Client: The target is an integrating conjugative element protein from Vibrionaceae, with this sequence: MIRLFLILSMIVSTQVVAQTPRAMEWQGIPLSIVLDPHQESILDIGEPVSIAIPAHLNHTLTVSSLGGRIYLTANSDFDVARVHLKRLNSGEMLLLDVSAKTGAMMPKKVDIILPSNQAEPVESTPDLALEHQQNLQMAPEALLIRYAMQSLYSPMHAIEPLPGVMRSPMGLPKDVSSVVFAKWRVNARPIAAWQWQNSVVTAVQLSNLANQREPLDPRLVTLGGQCLVSRCQVAFSHPELGPAGSELSSVTAFIVTPGPLSTHLMPTPEFVPRPGGKR

My starting minibinder is: MLSKEELEEIVKTQLKPNIKKFKETFVKPRQKHLEKLKKENPKEAEEYPKNVLESFVNRSVKALEKTYDEELDEEKLEFFKKLVKKTFKKIVK

In silico complex, binder last:
């Protein structure tokens, strides 16, 4: 009797050791995630979220949020830490207990299942349908941003292929802060661009010049051209910039435009040098 | 070095045409979007014009300094920014 009960308990404990299943249901308790370093892991939330990580992980855990997916890459082993996700649509907090251990058995993608007890969602016109596509599906734009992010921050073997993607000339000023990121006091250096079909993703390194934290809201980015009719997709590697000179003072923005970003910039004032003066 | 009097002249004679062009090429095409935003998110609609103005001011400073190969000192920079903001608000209402 006692030996059989103990054996059943050990068997149950052994089955629970499969620490990162392919799907996890949020039930109000922190979800346990064990990453394998140098491998990108995807958490599919199904809706837009923001991410907050403990400051001691700023150099060891790379995170980004896009299209209802969270991209996590551990650069080394680390002990369990609390990561906070905020559902942007509802403001509800989700909690993850994230650790990293070499050799951890982590699925490439884990589906996060959120309980559905809500009344009928508010439905609007075509704008809702477009927003839904941007936030909940791997739309072409989301795939392109993921590719760009992996190309910048993942080892070459961890970059998921995107057939037909190619590097794109940028044709941009060395600093686009006054044009695209006017809300923030930043340096904004374009670093790379990729084209896939008719979409171009441009990666821009933001460096905070302010001595205070600056929240990054994609809706405050100003673009022209076709982005006037519908909001072009913007993603940030972190939801805020830390104070100038701090470890979080730099963030990468990813901007997806129909055609090159250079065709979507705010017009620049033109001045004429003094007659007879130096040029 | 650019004097305050030269900065005033540049604003009156050069920046005003630039602001009129900016109104036609950037502000007017976005007016329909802004009206929709006022209904859907009034707080964001209040901030959008402020962000546009700040961007235009910053671009004006960078373009001026590049054209004249000169960094404005703090006093002249603040003076110029005030002139640009005042002129912009007068033309772009």
């Amino acid at each position: 009797m006692i030996r059989l009960f103990l054996i059943l308990s050990m068997i149950v404990s052994t089955q629970v050791v499969a620490q990162t299943p392919r799907a996890m249901e949020w039930q109000g308790i922190p979800l346990s995630i064990v990453l394998d370093p140098h491998q990108e892991s995807i958490l599919d939330i199904g809706e837009p979220v923001s991410i907050a990580i403990p400051a001691h992980l700023n150099h060891t855990l790379t995170v980004s949020s896009l299209g209802g997916r969270i991209y996590l890459t551990a650069n080394s082993d680390f002990d369990v830490a609390r990561v906070h996700l905020k559902r942007l649509n509802s403001g509800e907090m989700l909690l993850l207990d994230v650790s990293a251990k070499t050799g951890a058995m982590m699925p490439k993608k884990v589906d996060i299942i959120l309980p559905s007890n809500q009344a009928e969602p508010v439905e609007s016109t075509p704008d809702l349908a477009l927003e839904h596509q941007q936030n909940l599906q791997m739309a072409p734009e989301a795939l392109l941003i993921r590719y760009a992010m992996q190309s910048l921050y993942s080892p070459m073997h961890a970059i998921e292929p995107l057939p037909g993607v190619m590097r794109s000339p940028m044709g941009l000023p060395k600093d686009v802060s006054s044009v695209v990121f006017a809300k923030w006091r930043v340096n904004a250096r374009p670093i790379a661009a990729w084209q896939w079909q008719n979409s171009v993703v441009t990666a821009v390194q933001l460096s905070n010049l302010a001595n205070q934290r600056e929240p990054l809201d994609p809706r405050l980015v100003t673009l022209g051209g076709q982005c006037l009719v519908s909001r072009c997709q913007v993603a940030f590697s972190h939801p805020e910039l830390g104070p100038a000179g701090s470890e979080l003072s730099s963030v990468t923005a990813f901007i997806v435009t129909p055609g090159p970003l250079s065709t979507h910039l705010m017009p620049t004032p033109e001045f004429v040098p003094r007659p007879g003066g130096k040029r | 070095m650019l004097s305050k009097e030269e900065l005033e002249e540049i604003v009156k004679t050069q920046l005003k045409p630039n602001i009129k062009k900016f109104k036609e090429t950037f502000v007017k095409p976005r007016q329909k979007h802004l009206e929709k935003l006022k209904k859907e998110n009034p707080k964001e609609a209040e901030e959008y014009p402020k962000n546009v103005l700040e961007s235009f001011v910053n671009r004006s400073v960078k373009a001026l300094e590049k054209t004249y190969d000169e960094e404005l000192d703090e006093e002249k920079l603040e003076f110029f920014k005030k002139l640009v903001k005042k002129t912009f608000k007068k033309i772009v209402k």

Consultant: The structures are computed rather than measured, as is every verdict on whether binding rises, falls or holds.

Client: If I adopt I10F+A63Y in the binder, is it worth keeping?

Consultant: No, predicted binding declines. Binder residues I10 and A63 both rest against target F271, and the mutant has no reliable modelled placement. Two added aromatic rings may crowd that spot, though neither can be blamed alone. The starting sequence remains the working design.

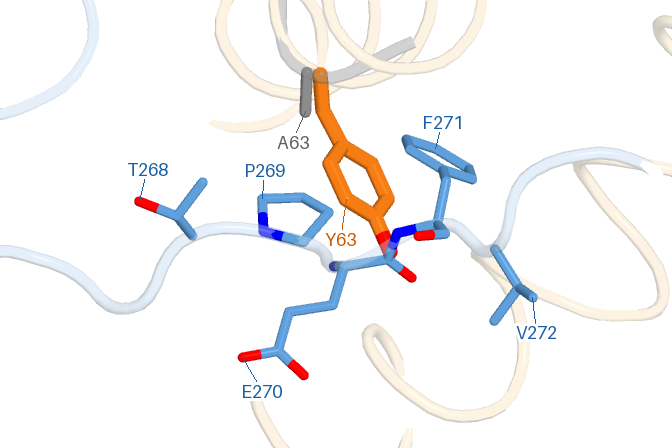
A63Y overlaid on the earlier pose near target P269 and F271, with the old side chain gray, the new one orange and target residues blue. Dashes in these pictures mark polar contacts in a single prediction; the text goes by what most predictions agree on, which may be fewer bonds.

Client: Consider R30S+A63S. Does it raise, lower or preserve binding?

Consultant: It raises predicted binding and becomes the working design. S63 keeps alanine's contact with target F271, and its small hydroxyl adds a hydrogen bond to the backbone of target P269. Position 30 only grazes the target before and after, and binder E6 loses its salt bridge to target R274. The new hydrogen bond is a plausible cause, but the replacements come together.

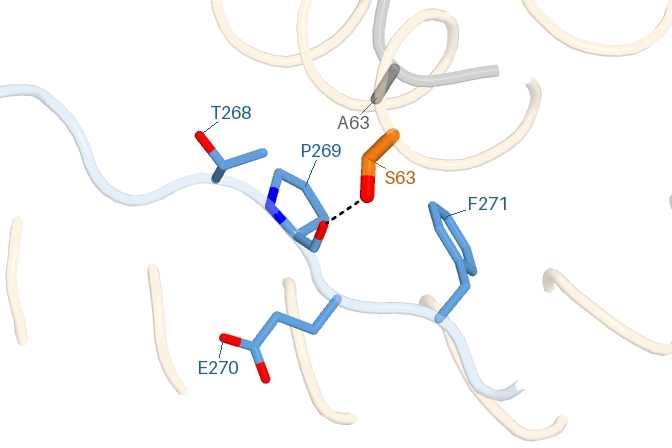
A63S beside target P269 and F271.

Client: Will the target be bound less tightly after S30I+S63L?

Consultant: Yes, far less tightly, by prediction, and no convincing complex emerges. Binder S30 only brushes target L228, whereas S63 fits against target P269 and F271. Leucine is bulkier and has no hydroxyl, so I suspect position 63, though I30 may contribute.

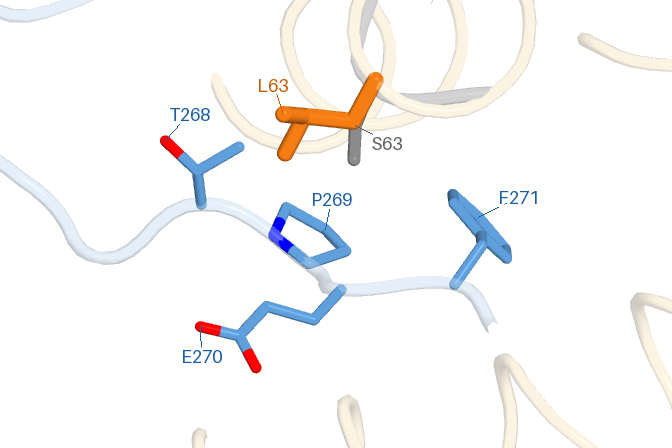
S63L overlaid on the earlier pose near target P269 and F271.

Client: I need a binder at least as good as the working design. Does Q14N clear that bar?

Consultant: No, it is predicted to fall short. Like glutamine, the shorter asparagine touches target F271 and hydrogen bonds to the backbone of target V272. Binder E6 even regains its salt bridge, so the contacts don't explain the decline.

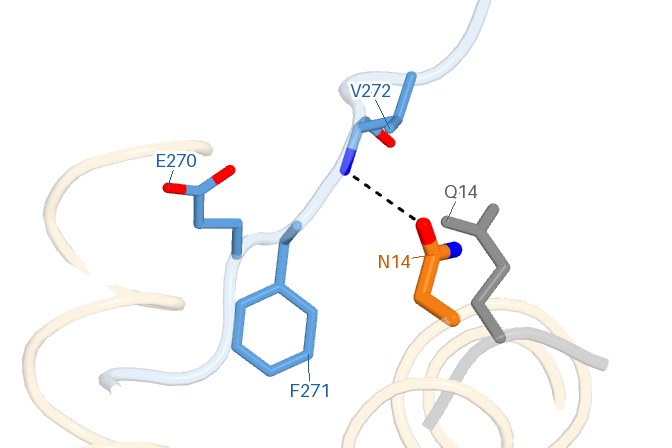
Q14N beside target F271 and V272.

Client: Would S55F be worth keeping?

Consultant: No, binding is expected to decline. S55, on the binder's second helix, hydrogen bonds to the backbone of target S178 and lies against target M266. The mutant's placement is uncertain. Phenylalanine cannot make that bond and may be too large for the space.

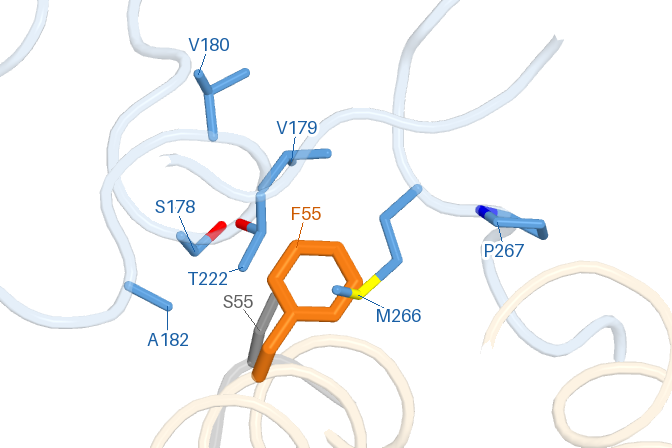
S55F overlaid on the earlier pose near target S178, V179 and M266.

Client: Consider S30D+N51D+R59F. Which way does binding go?

Consultant: Down, in the prediction. Binder F59 spreads over more of the target, including V180, A182 and T222, but gives up arginine's hydrogen bond to target T268. D51 loses asparagine's contact with target A182 and K183, while position 30 still just skims target L228. Even with a new salt bridge from binder E71 to target R185, the combination does worse, so broader contact is no guarantee.

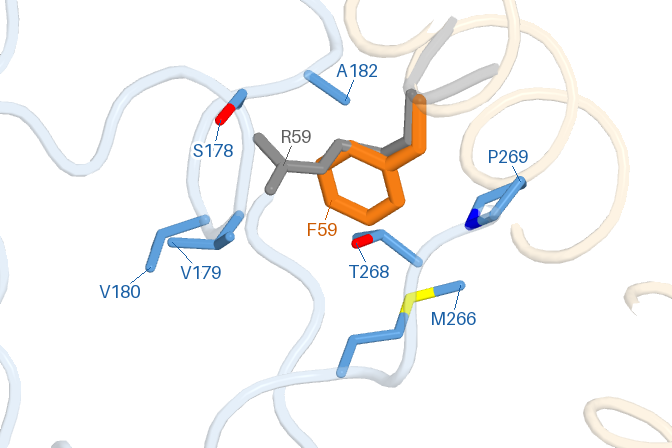
R59F near target V179, A182, M266 and T268, with the old binder overlaid on the new pose.

Client: Will the target be held less tightly after L15E+K62R+F79L?

Consultant: No, more tightly, as modelled, and this becomes the working design. Binder K62 hardly reaches target S178, but R62 lies along target S178, A182 and R185 and hydrogen bonds to the backbones of target A182 and W184. Arginine's broad tip suits backbone carbonyls, which may offset the like charge of R185.

The pose also shifts, and binder E65 forms a salt bridge with target R185. E15 loses leucine's contact with target P269 and F271, and position 79 has no lasting contact either way. R62 looks the likeliest contributor, but this mutant doesn't isolate it.

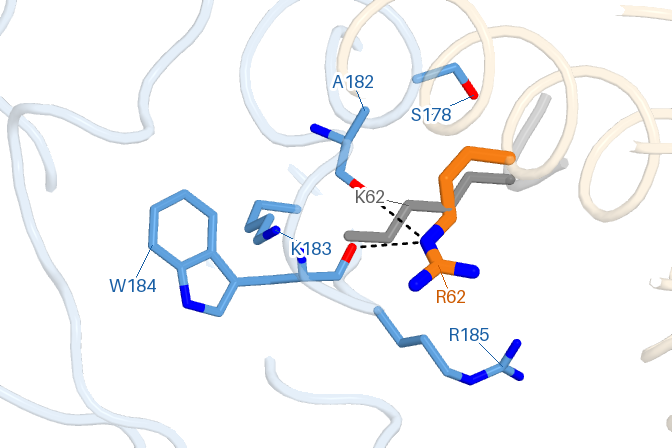
K62R near target S178, A182, W184 and R185, with the old binder overlaid on the new pose.

Client: Does L64Y+K66N+Y68V at least match the working design?

Consultant: No, it is predicted to fall far short, with no dependable binding position. In the working design, L64 touches target F271, and Y68 bonds to the backbone of target V272 while lying against P273 and R274. Binder K66 forms a salt bridge with target D175 and hydrogen bonds to target S177, V186 and N187. Asparagine lacks lysine's charge and reach, but any of these replacements could be responsible.

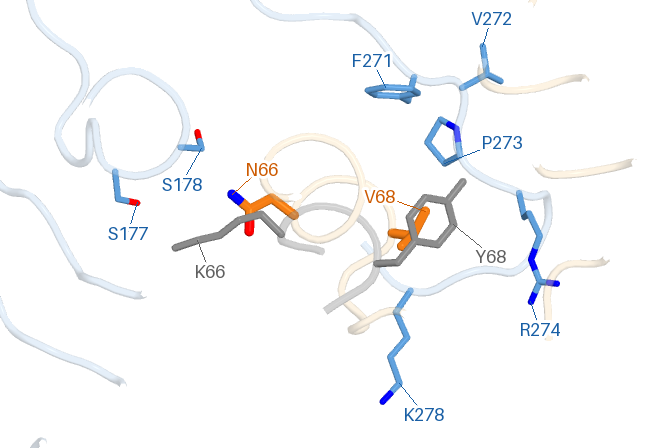
K66N and Y68V with target S177, F271, V272, P273 and R274.

Client: If I adopt F22L+E65M, does that help binding?

Consultant: No, predicted binding drops steeply, and the complex becomes uncertain. Binder F22 sits against target P267, and E65 pairs with target R185. Leucine removes a flat ring well suited to proline, and methionine cannot form a salt bridge. Either loss could matter.

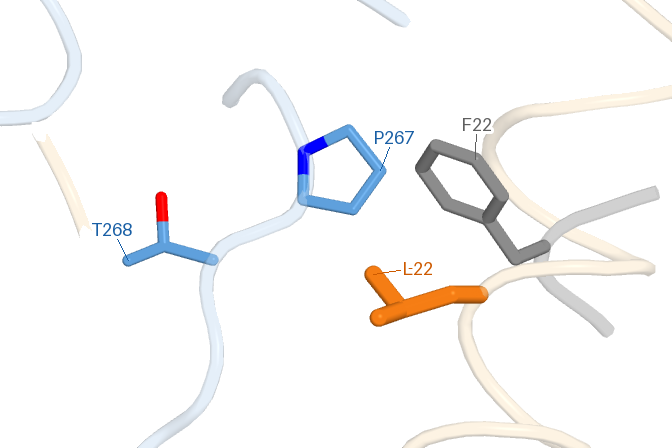
F22L beside target P267 and T268.

Client: Consider K16A+Y68M+F80Q. Is binding raised, lowered or preserved?

Consultant: Greatly lowered, by prediction, with no trustworthy placement. Binder K16 has no regular target contact, but Y68 meets target V272 through R274, and F80, on the third helix, touches target F271. Removing both rings may weaken that nonpolar patch or the binder's own fold.

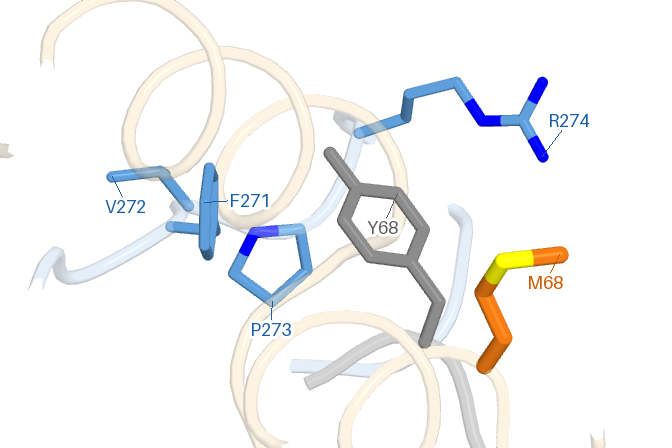
Y68M overlaid on the earlier pose near target V272, P273 and R274.

Client: Will the target be bound less tightly after K4E?

Consultant: Yes, the prediction is much less tightly. Position 4, early in the binder's first helix, has no lasting target contact as either residue. Elsewhere, binder Q14 trades its hold on target V272 for F271, R59 stops resting against target T268, and H33 gains target L228. These indirect shifts don't clearly explain so large a drop.

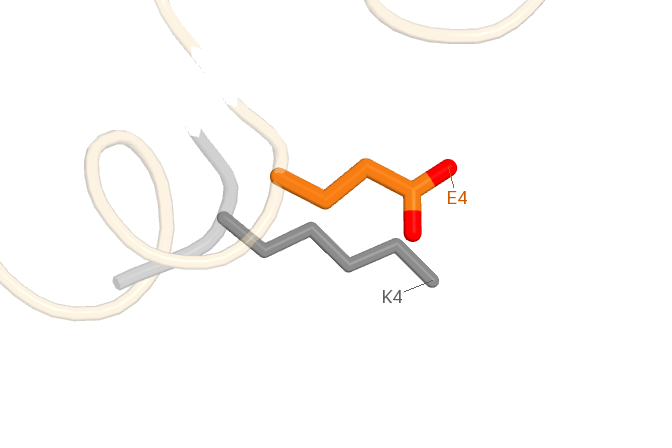
K4E, with no target residue close enough to be drawn.

Client: I still need to match the working design. Does S63G manage that?

Consultant: No, its predicted binding falls short. Glycine loses the hydrogen bond to target P269 and only brushes target F271, while binder Q14 and R59 lose hydrogen bonds too. This single replacement supports a role for serine's side chain, although glycine may also loosen the helix.

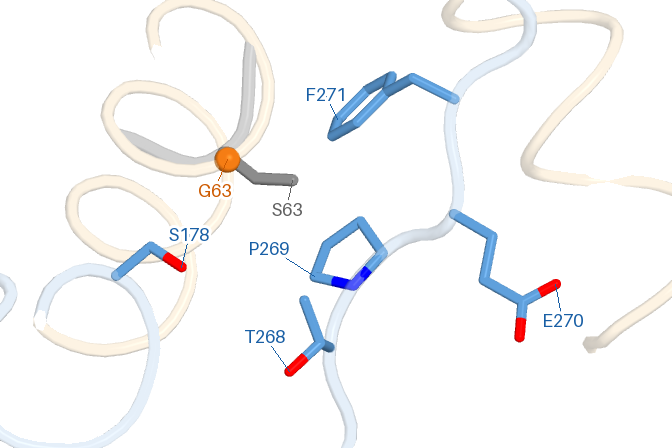
S63G beside target P269 and F271.

Client: Would K90E be worth adopting?

Consultant: Yes, predicted binding improves, and it becomes the working design. Neither residue at this third-helix position has a stable target contact. Elsewhere, binder Q14 and E15 settle against target F271 and N18 against target P269, while E54 loses a salt bridge to target K183 and R59 its hydrogen bond to target T268. The effect appears indirect, and its cause is unclear.

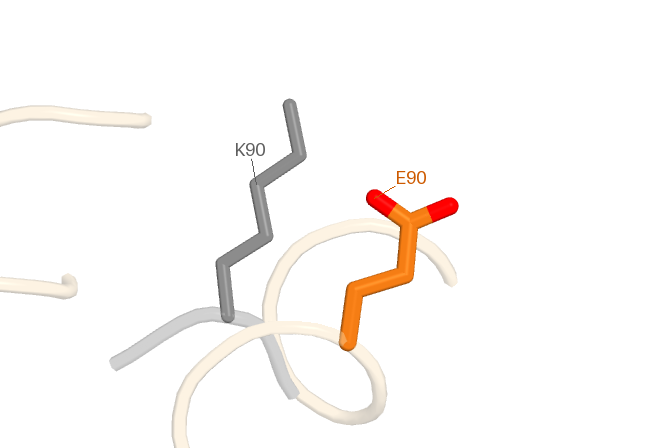
K90E, with the old binder overlaid on the new pose and no target residue close enough to be drawn.

Client: Consider Y68F. What does it do to binding?

Consultant: It roughly preserves predicted binding, so the working design keeps tyrosine. Y68 hydrogen bonds to the backbone of target V272 and touches R274, whereas F68 lies against target P273. The hydroxyl therefore seems dispensable. The ring may matter more, but valine and methionine appear here only alongside other replacements.

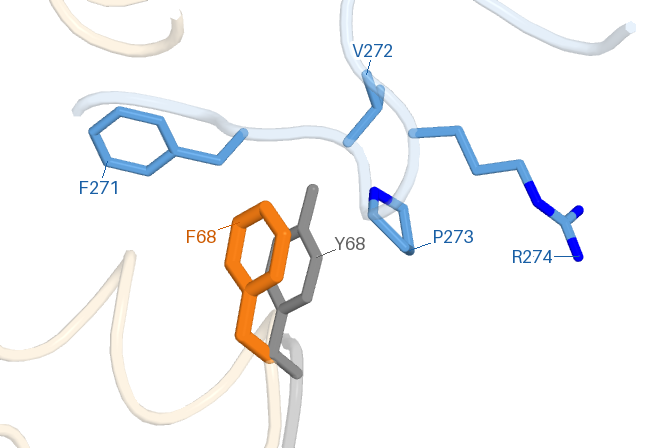
Y68F beside target V272, P273 and R274.

Client: Does E44W+L77E leave the target less tightly bound?

Consultant: Yes, less tightly, as computed. Binder E44 has a salt bridge to target R231, and tryptophan exchanges it for a glancing touch on target L228. Position 77 goes from brushing target R185 to forming a salt bridge with it, and binder K21 pairs with target E270. However, binder K66 loses its links to target D175 and S177. The new charge pairs apparently don't cover the losses.

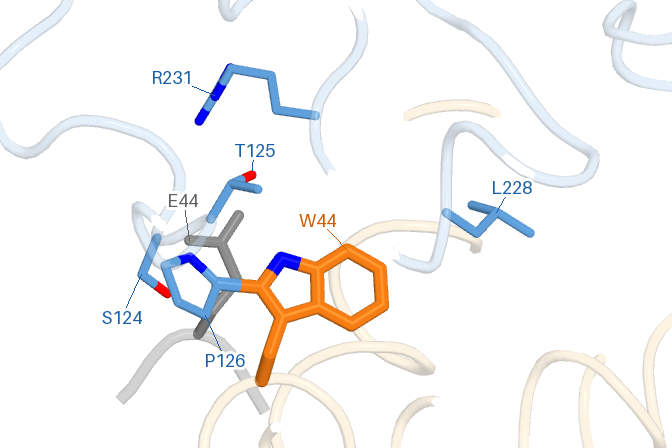
E44W with target L228 and R231.

Client: Is the R62V mutant at least as good as the working design?

Consultant: No, it is expected to fall far short. Valine still touches target S178 and A182, but loses the contact with R185 and the hydrogen bonds to the A182 and W184 backbones. It also suits helices less well. Since only this position changes, it is good evidence that arginine matters here, probably through its reach and hydrogen bond donors.

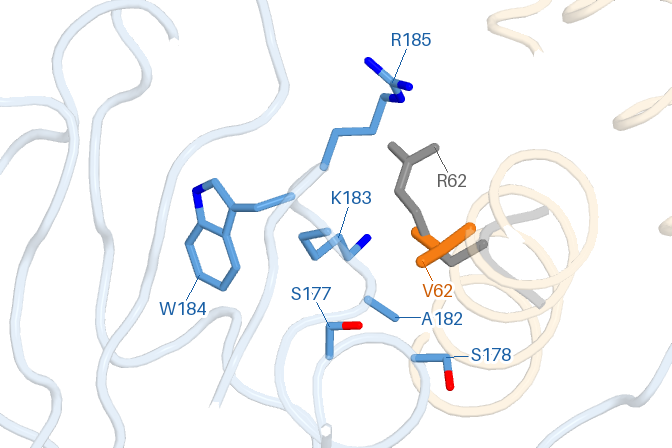
R62V beside target S178, A182, W184 and R185.

Client: If I adopt S30Q, is it worth keeping?

Consultant: Yes, predicted binding improves, and it is carried forward. Serine has no lasting target contact by now, and glutamine only grazes target L228. Elsewhere, binder R62 gains contact with target W184 and K66 bonds to the backbone of target V186, while contacts with target V229 and between binder F22 and target M266 fade. Position 30's own contacts don't explain the gain.

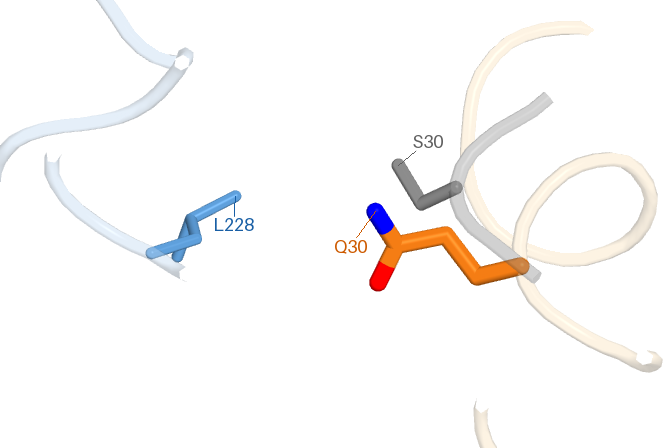
S30Q beside target L228.

Client: Which design comes out best overall?

Consultant: That S30Q mutant, which is predicted to bind far better than the start and has a confidently modelled interface. Relative to the start it carries L15E+R30Q+K62R+A63S+F79L+K90E, giving: MLSKEELEEIVKTQEKPNIKKFKETFVKPQQKHLEKLKKENPKEAEEYPKNVLESFVNRSVRSLEKTYDEELDEEKLELFKKLVKKTFKEIVK

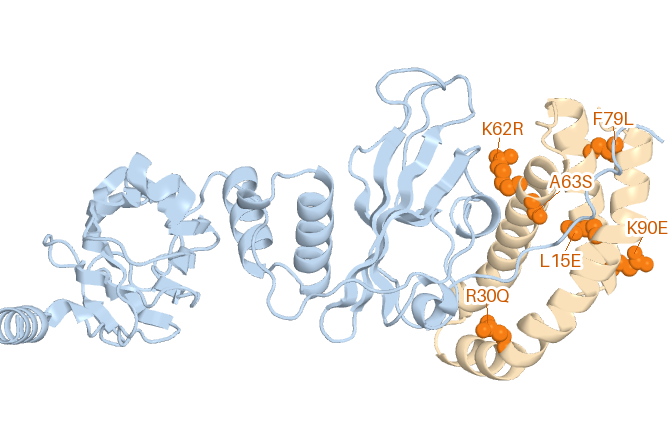
The whole final complex, with the target pale blue, the binder pale orange and side chains that differ from the start as orange spheres.

Client: So what does this target want from a binder?

Consultant: The predictions favor covering two areas. The first is the target loop from M266 to P273. Nonpolar binder residues I10, L64 and F80 surround target F271, while F22, F26 and F56 meet its neighboring prolines. Binder Q14, N18, R59 and S63 hydrogen bond to the loop's backbone. Glutamine is preferred to asparagine at 14, and tyrosine or phenylalanine serves at 68. Position 63 seems to want a small hydroxyl side chain, since glycine does worse, as do the combinations containing leucine or tyrosine.

The second area is target D175 to N187, where the predictions favor long, charged side chains. Binder R62 reaches the target backbone, K66 pairs with target D175, and E65 and E71 pair with target R185.

They argue against valine at 62, a bulky ring at 55, and combinations that strip aromatic or charged residues from these patches. Positions with little direct contact deserve care too: the predictions favor glutamine over serine at 30, lysine over glutamate at 4, and glutamate over lysine at 90, for reasons the contacts leave open.